Target: ArpU family phage packaging/lysis transcriptional regulator, from Lactobacillales.

Target sequence: MLFDVSKYEVPSSNQIDIEKTTYNVGVFLKTYKSARNRVGEPSEPKTTTTFSLIPPTFSNQFNSTVENIVISNEEAIEEFNHLHNLFKRGMAGIEHPFKPDVTIRRKKIFFNRYVKGESIEAISYQVNHHRNVVSEESIEALVQFANALELTIKK

Starting binder sequence: SPFESDKELLRSFLGEDEDLSPAEYIERKIRRLAAKHQEFRRQAAEIRRALRSGRISPEERRAAREALRLIYERMRSIEARIAALRQ

Here is the predicted structure of the unmutated complex.
């Protein structure tokens, strides 16, 4: 029996490749949004992208194999529920150590930036903070989300 | 779809935190950290049992000892975080 040592390692934020980590989170969010849209469609055969994005705990690098397959409505619901549970885990990872209002702000910033695709300027208006604060917190929230889902990539 | 809009989805995530006082927020974080600590303790006990069994290869033994060391480092980090939250 092999013990998976890598699941106990915690890289520091200075060791995170932000660009590659952002890409991984983007792939996850696109996959999640596609699954959400499929379960909202009428009863027709559905095409899904197989989730072959292997968390770092199963491989040394993020491996992406994208296939379109036809699935039943029941399979589409099961896939969405799985991805939605992962999305919830990622969102729960976004937090400030001490301040709940900062936790709320970070979750808003992350969601609007990476799920909705809004600009830093638009988000600054919505949360009533300077764009520098929004930019810094968007990156912090991204790393926290990715870390909770084991999607971080080391430099 | 299970959610009519992104706004409804976002609101569902914010509700967990909006109803908490600062003290309740800290208490919830301590509970979550304590739960993680307990899970690491269970995993460490599992690994120690494997090491005592004598039924694992030298390679498995080295990996198990490294995993155990990292688990204890994680547990110490959690203990420090809990202490900081209680100040």
């Amino acid at each position: 029996m092999l013990f998976d040592v890598s699941k106990y390692e915690v890289p520091s934020s200075n060791q995170i490749d932000i660009e590659k980590t952002t890409y991984n989170v983007g792939v996850f969010l696109k996959t999640y949004k596609s699954a959400r849209n499929r379960v909202g469609e009428p009863s027709e055969p559905k095409t899904t992208t197989t989730f072959s994005l292997i968390p770092p705990t199963f491989s040394n690098q993020f491996n992406s194999t994208v296939e379109n397959i036809v699935i039943s409505n029941e399979e589409a619901i099961e896939e969405f529920n799985h991805l939605h549970n992962l999305f919830k885990r990622g969102m729960a990872g976004i937090e400030h150590p001490f301040k709940p209002d900062v936790t709320i702000r970070r979750k808003k910033i992350f969601f609007n930036r990476y799920v909705k695709g809004e600009s830093i300027e638009a988000i600054s208006y919505q949360v009533n903070h300077h764009r520098n604060v929004v930019s810094e917190e968007s990156i912090e929230a991204l790393v926290q989300f990715a870390n909770a889902l084991e999607l971080t990539i080391k430099k | 779809s299970p959610f009519e809009s992104d706004k409804e989805l976002l609101r569902s995530f914010l509700g967990e935190d909006e109803d908490l006082s600062p003290a309740e927020y800290i208490e919830r974080k301590i509970r979550r950290l304590a739960a993680k600590h307990q899970e690491f303790r269970r995993q460490a006990a599992e690994i120690r049992r494997a090491l005592r069994s004598g039924r694992i290869s030298p390679e498995e033994r080295r990996a198990a000892r490294e995993a155990l060391r990292l688990i204890y480092e994680r547990m110490r980090s959690i203990e420090a975080r809990i202490a900081a939250l209680r100040q």

Every structure and every outcome below is a computed prediction; none of it has been measured in an assay.

### Design 1: F3H/K29A

**Problem:** The incumbent is the starting binder. Suppose F3H, in the loop before helix 1, and K29A, on helix 2, were present together. Would this become a poorer predicted binder of the target?

**Solution:** Yes, a poorer one is predicted. The starting binder is not placed on the target with any confidence, and neither is this variant, so there are no reliable contacts to explain the drop. The pair swaps an aromatic ring for a smaller polar one and removes a positive charge, but the result can't be divided between the two. The incumbent stays.

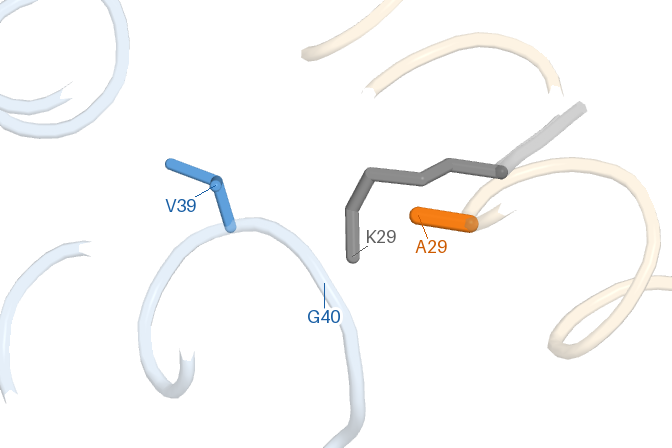
F3H/K29A: close-up of K29A, with the old side chain in gray, the new one in orange and target residues V39 and G40 in blue; the old binder is laid onto the new pose. Each close-up shows one of several predicted models, with close polar atoms joined by dashes; a bond that most other predictions lack is treated as absent in the text.

### Design 2: R32F

**Problem:** R32 sits on the binder's helix 2. Does the R32F variant retain less predicted affinity for the target than the incumbent?

**Solution:** Yes, it is predicted to retain less. The substitution trades a long, positively charged side chain for a flat hydrophobic one. Neither version has a trustworthy pose, so the contacts can't say why the aromatic ring does worse here. The starting binder remains the incumbent.

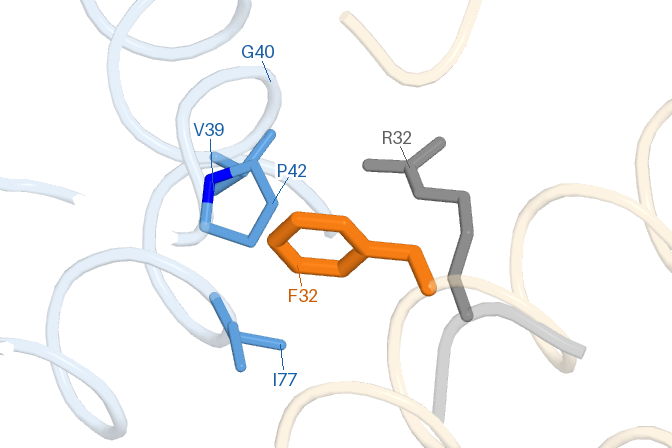
R32F in close-up, with the old binder laid onto the new pose and target residues V39, G40, P42 and I77 drawn.

### Design 3: L9Y/L10M

**Problem:** L9 and L10 are neighbors on helix 1. If the binder carried L9Y and L10M, would its predicted binding to the target get stronger?

**Solution:** No, it is predicted to weaken instead. Both new side chains are still largely hydrophobic, though tyrosine adds a ring and a hydroxyl, and methionine is more flexible than leucine. With no confident placement before or after, the cause stays open, and so does the share of each substitution. The incumbent is unchanged.

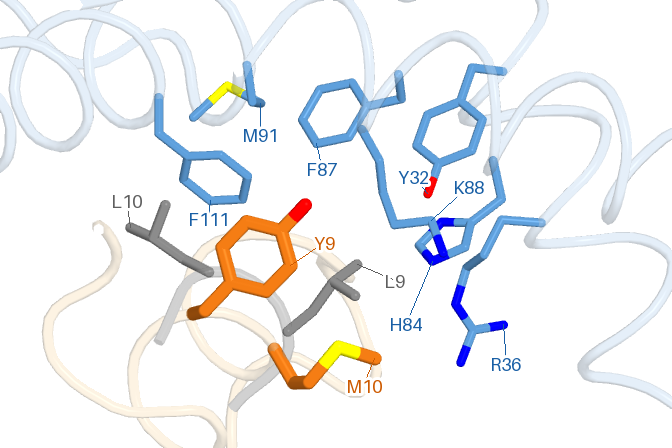
Close-up of L9Y and L10M beside target residues Y32, R36, H84, F87, K88, M91 and F111.

### Design 4: A50N

**Problem:** A50 is a small residue on helix 2. Suppose A50N were present. Would this design become a poorer predicted binder of the target?

**Solution:** Yes, a poorer one is predicted. Asparagine is larger and more polar than alanine, and either property could be unwelcome at this position. That is only a guess, because neither the old nor the new side chain has a reliable position against the target. The starting binder is kept.

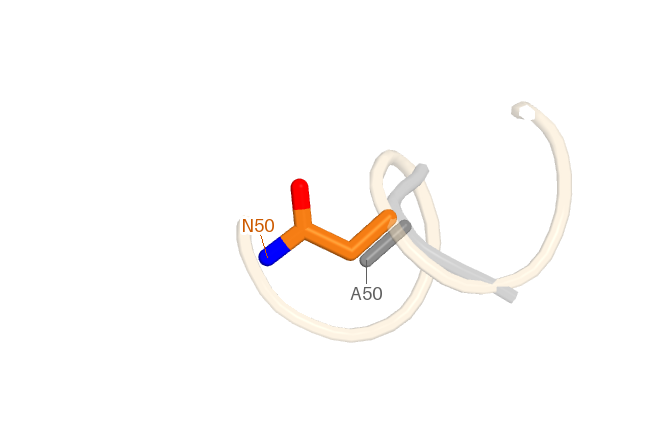
A50N in close-up, with the old binder laid onto the new pose and no target residue close enough to be drawn.

### Design 5: Q43D

**Problem:** Q43 lies on helix 2 and is neutral but polar. Does the Q43D variant retain less predicted affinity for the target than the incumbent?

**Solution:** No, it is predicted to hold more. The starting binder offered no dependable contacts at Q43, whereas D43 now has clear ones: a salt bridge with the target's K7, and both a hydrogen bond to and packing against the target's Y8. The likely gain is charge, since aspartate can pair with a lysine in a way that neutral glutamine cannot. Q43D becomes the new incumbent.

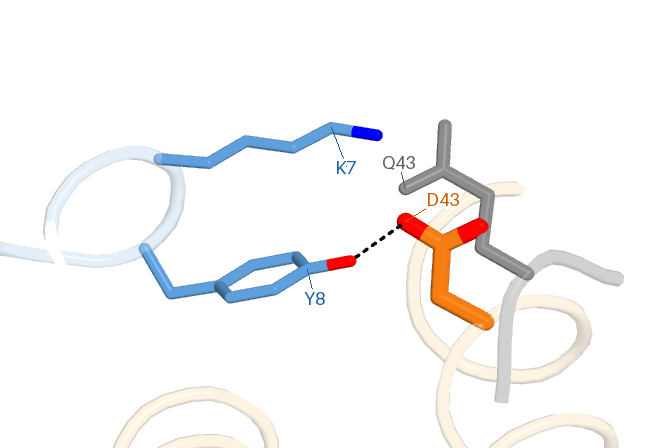
Close-up of Q43D with target residues K7 and Y8.

### Design 6: K29R

**Problem:** K29 sits on helix 2, and K29R keeps its positive charge. If the binder carried this substitution, would its predicted binding to the target get stronger?

**Solution:** No, it is predicted to stay about the same. K29 makes a salt bridge with the target's E95 and rests against P97. R29 keeps both, also packs against E95, and adds a hydrogen bond to the backbone of P97. Elsewhere, the binder's L10 loses its contact with the target's K108. The preserved charge probably accounts for much of the similarity. The Q43D design stays the incumbent.

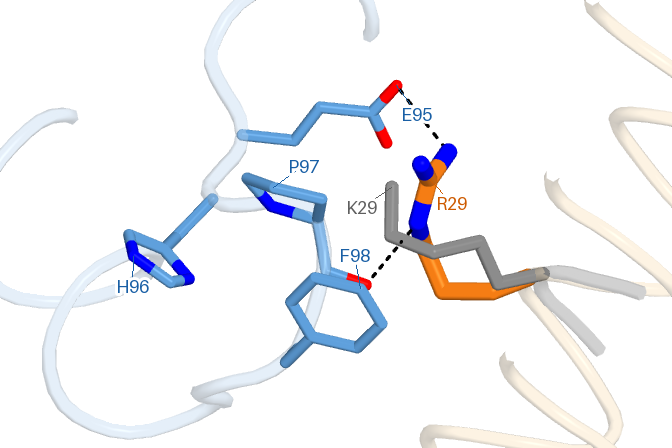
Close-up of K29R with target residues E95, H96, P97 and F98.

### Design 7: P2V/L10T

**Problem:** P2 is in the loop ahead of helix 1, and L10 is on that helix. Suppose P2V and L10T were present together. Would this design become a poorer predicted binder of the target?

**Solution:** Yes, a poorer one is predicted. In the incumbent, P2 lies against the target's V39, and L10 covers K108 and F111. In the variant, neither V2 nor T10 is placed with confidence, so no replacement contacts can be claimed. Threonine is shorter and more polar than leucine, which may suit the surface around F111 less well, but the two substitutions were not separated. The incumbent holds.

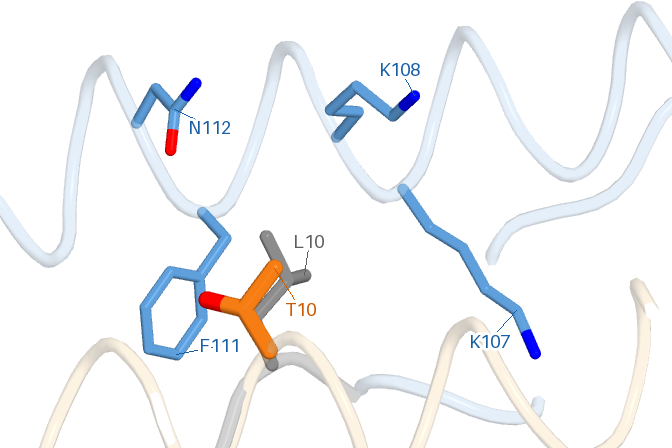
P2V/L10T: close-up of L10T with target residues K107, K108, F111 and N112.

### Design 8: A64G

**Problem:** A64 is on helix 3, and A64G strips away its only side-chain carbon. Does this variant retain less predicted affinity for the target than the incumbent?

**Solution:** No, it is predicted to retain about the same. A64 packs against the target's F3, while G64 only grazes it. Nearby on the binder, E60 picks up contact with the target's L2, and A63 with the target's F3. Those gains may offset the small loss. The incumbent does not change.

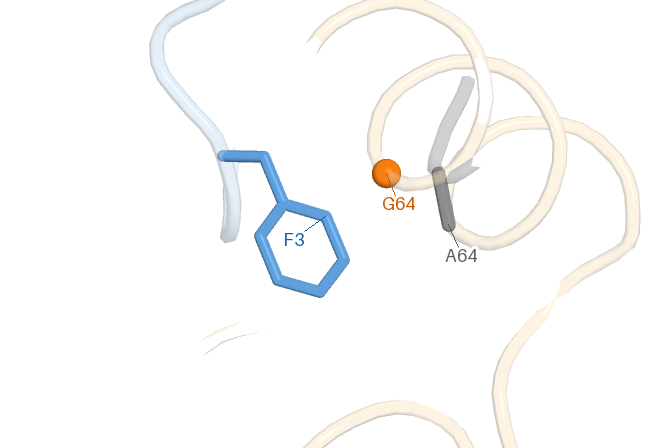
Close-up of A64G with the target's F3.

### Design 9: D17T/K29R

**Problem:** D17 is on helix 1 and K29 on helix 2. If the binder carried D17T and K29R together, would its predicted binding to the target get stronger?

**Solution:** Yes, it is predicted to get stronger. D17 touches the target's I104 and forms a salt bridge with K107. T17 gives up that charge pair but rests against P100, T103 and I104. R29 keeps the salt bridge with E95 and adds a hydrogen bond to the backbone of P97. The binder's L9 also gains F87, and E60 gains L2.

A small, uncharged side chain may suit the P100 to I104 surface better than an acid. K29R alone left this same incumbent about level, but D17T was not tried alone, so the gain belongs to the pair. This design is the new incumbent.

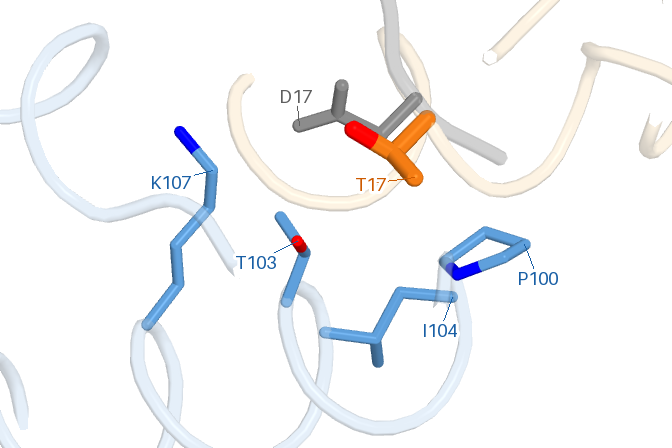
D17T/K29R: close-up of D17T with target residues P100, T103, I104 and K107.

### Design 10: F13L

**Problem:** F13 is an aromatic residue on helix 1. Suppose F13L were present. Would this design become a poorer predicted binder of the target?

**Solution:** No, it is predicted to be about as good as before. F13 packs against the target's F87, K88 and M91. L13 keeps F87 and M91, loses K88 and reaches F111, while the binder's R29 gains contact with P97. Both side chains are hydrophobic, which probably matters more here than having a ring. The incumbent stays in place.

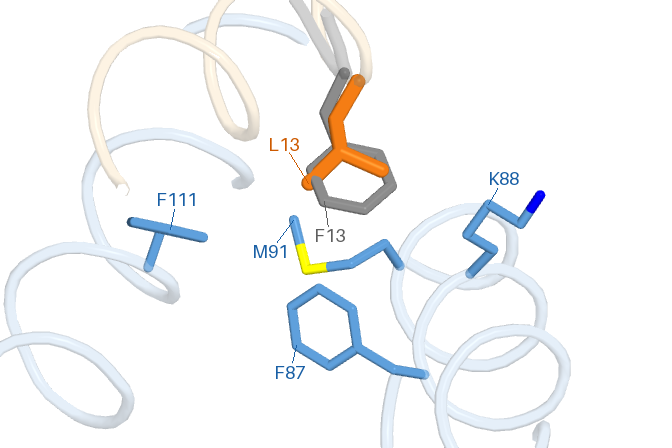
Close-up of F13L with target residues F87, K88, M91 and F111.

### Design 11: A50S

**Problem:** Position 50 on helix 2 is still alanine in the incumbent. Does the A50S variant retain less predicted affinity for the target?

**Solution:** No, it is predicted to retain about the same. A50 packs against the target's F3, and S50 merely brushes it. The binder's R32 also loses its salt bridge with E95, while R29 gains P97. Serine is only slightly larger than alanine, so the change is mild in size, though it does add polarity. The incumbent carries on.

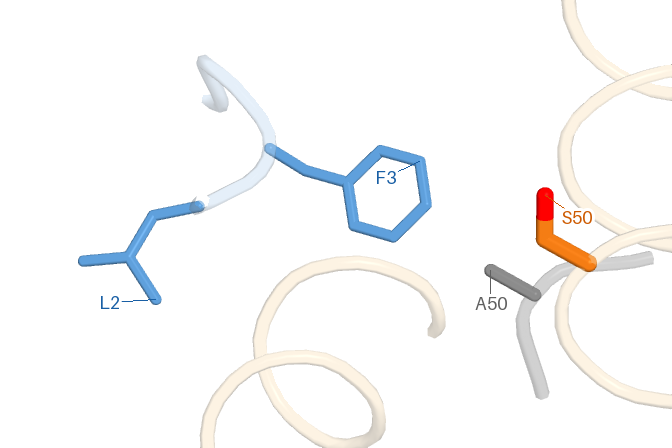
Close-up of A50S with target residues L2 and F3.

### Design 12: E18W

**Problem:** E18 lies near the end of helix 1. If the binder carried E18W, would its predicted binding to the target get stronger?

**Solution:** No, it is predicted to weaken instead. E18 packs against the target's I104, but W18 scarcely meets it, despite being much larger and more hydrophobic. The bulk of tryptophan may be hard to accommodate here. One reduced contact is thin evidence, though, and leaves much of the result unexplained. The incumbent is retained.

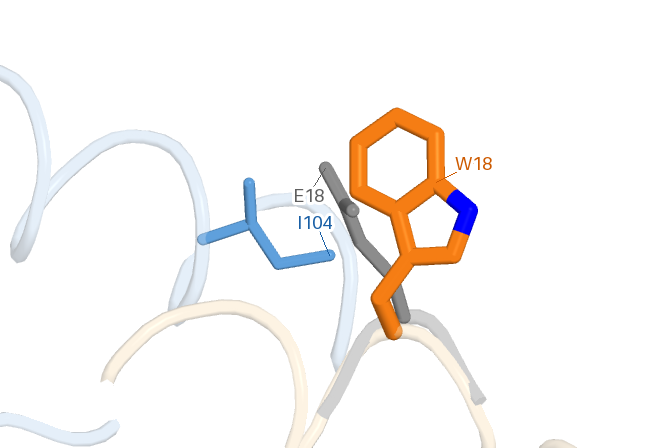
Close-up of E18W with the target's I104.

### Design 13: D6N/R32F

**Problem:** D6 begins helix 1, and R32 is on helix 2. Suppose D6N and R32F were present together. Would this design become a poorer predicted binder of the target?

**Solution:** Yes, a poorer one is predicted. D6 forms a salt bridge with the target's R36 and packs against F111 and K116. N6 keeps the packing but has a hydrogen bond to R36 in place of the salt bridge. R32 pairs with the target's E95, whereas F32 holds no lasting contact. The binder's Y25 also loses T103, while A84 gains F98. Losing charge at both positions may contribute, but this pair alone cannot say which matters. The incumbent is kept.

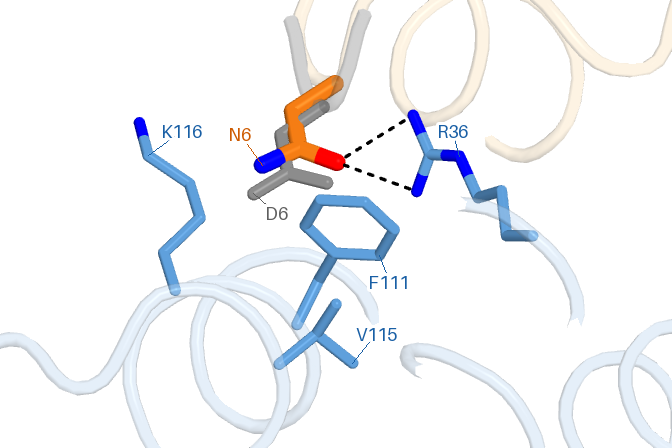
D6N/R32F: close-up of D6N with target residues R36, F111, V115 and K116.

### Design 14: D6N

**Problem:** Now D6N stands alone, with R32 left as it is. Does this variant retain less predicted affinity for the target than the incumbent?

**Solution:** No, it is predicted to retain about the same. The local change matches the previous design: the salt bridge with the target's R36 gives way to a hydrogen bond, and packing on F111 and K116 persists. Asparagine is close to aspartate in size and still polar, which may be enough here. The comparison suggests that R32F, alone or combined with D6N, drove the previous decline. The incumbent remains.

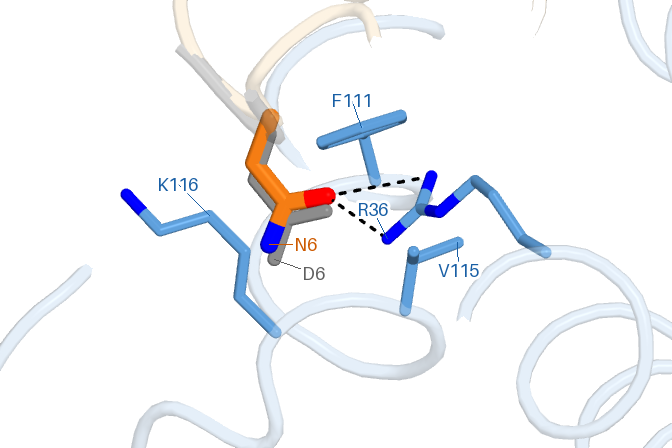
Close-up of D6N as a single substitution, with target residues R36, F111, V115 and K116.

### Design 15: F3M

**Problem:** The binder's F3 sits in the loop before helix 1. If the binder carried F3M, would its predicted binding to the target get stronger?

**Solution:** No, it is predicted to stay about the same. The binder's F3 packs against the target's V39 and G40, but M3 keeps no stable contact with the target. The prediction therefore seems to lean little on this loop side chain, although the contacts don't show what makes up for its loss. The incumbent is unchanged.

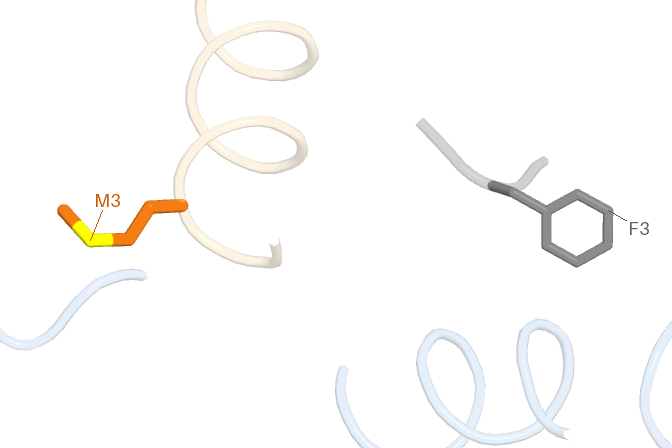
F3M in close-up, with the old binder laid onto the new pose and no target residue close enough to be drawn.

### Design 16: E4Y/F40W

**Problem:** E4 is in the leading loop, and F40 is on helix 2. Suppose E4Y and F40W were present together. Would this design become a poorer predicted binder of the target?

**Solution:** No, it is predicted to be about as good as before. E4 has no lasting contact with the target, while Y4 hydrogen-bonds to R36 through its own backbone, not its new side chain. F40 packs against the target's Y8, and W40 covers both Y8 and V10. Elsewhere, the binder's L9 swaps F87 for Y32, and A84 gains F98. Position 40 stays aromatic, which may help explain the level result. The incumbent holds its place.

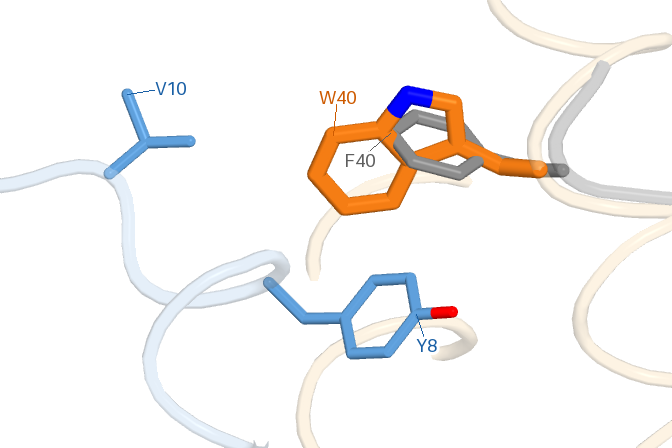
E4Y/F40W: close-up of F40W with target residues Y8 and V10.

### Design 17: L85N

**Problem:** L85 is near the end of helix 3. Does the L85N variant retain less predicted affinity for the target than the incumbent?

**Solution:** No, it is predicted to hold more. L85 packs against the target's F98. N85 gives up that contact and instead makes a hydrogen bond to the backbone of P97. Around it, the binder's R29 gains P97, and A84 takes up contact with F98. A polar side chain that can hydrogen-bond may suit this edge better than a purely hydrophobic one. L85N becomes the new incumbent.

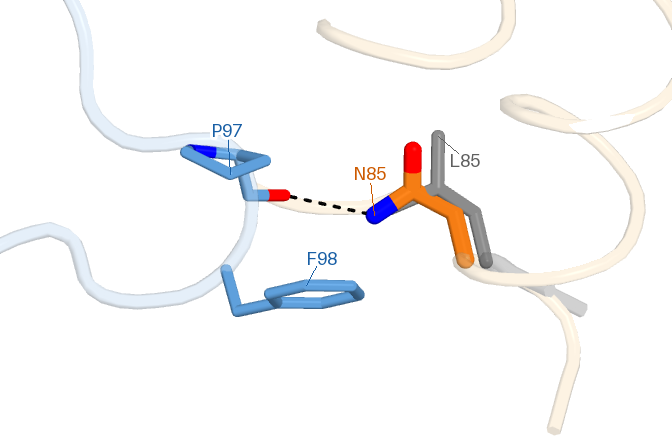
Close-up of L85N with target residues P97 and F98.

### The final design

The last incumbent is the best overall. It carries Q43D, D17T, K29R and L85N, and is predicted to bind far better than the starting binder.

Final binder sequence: SPFESDKELLRSFLGETEDLSPAEYIERRIRRLAAKHQEFRRDAAEIRRALRSGRISPEERRAAREALRLIYERMRSIEARIAANRQ

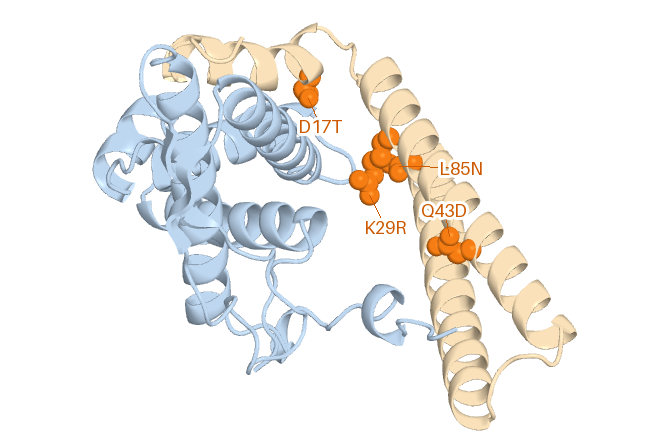
The whole final complex, with the target in pale blue, the binder in pale orange, and the side chains that differ from the start shown as orange spheres.

### What this target wants from a binder

The predictions favor a hydrophobic strip along the binder's helix 1. L9, L10, F13 and L14 together cover the target's F87, K88, M91, I104, K107, K108 and F111. Position 13 accepts phenylalanine or leucine. Leucine looks the safer choice at 9 and 10, though both designs that changed them altered two residues at once.

Charge needs to match its surroundings. Position 43 favors an acid facing the target's K7 and Y8. Position 29 suits a positive side chain facing E95, with arginine also reaching P97. Position 6 tolerates either aspartate or asparagine near R36. Arginine is favored over phenylalanine at position 32, yet its salt bridge with E95 can disappear without a predicted loss, as A50S shows.

Other positions depend on size and polarity. Threonine at 17 fits the P100, T103 and I104 surface in a winning pair, though its own share is untested. Asparagine at 85 is favored for its hydrogen bond to the backbone of P97. Small residues suit 50 and 64, beside the target's F3; asparagine at 50 fared worse, but only in the poorly placed starting binder. An aromatic residue at 40 keeps contact with Y8.

The predictions advise against tryptophan at 18 and phenylalanine at 32. They ask less of the binder's position 3, where methionine does about as well as phenylalanine.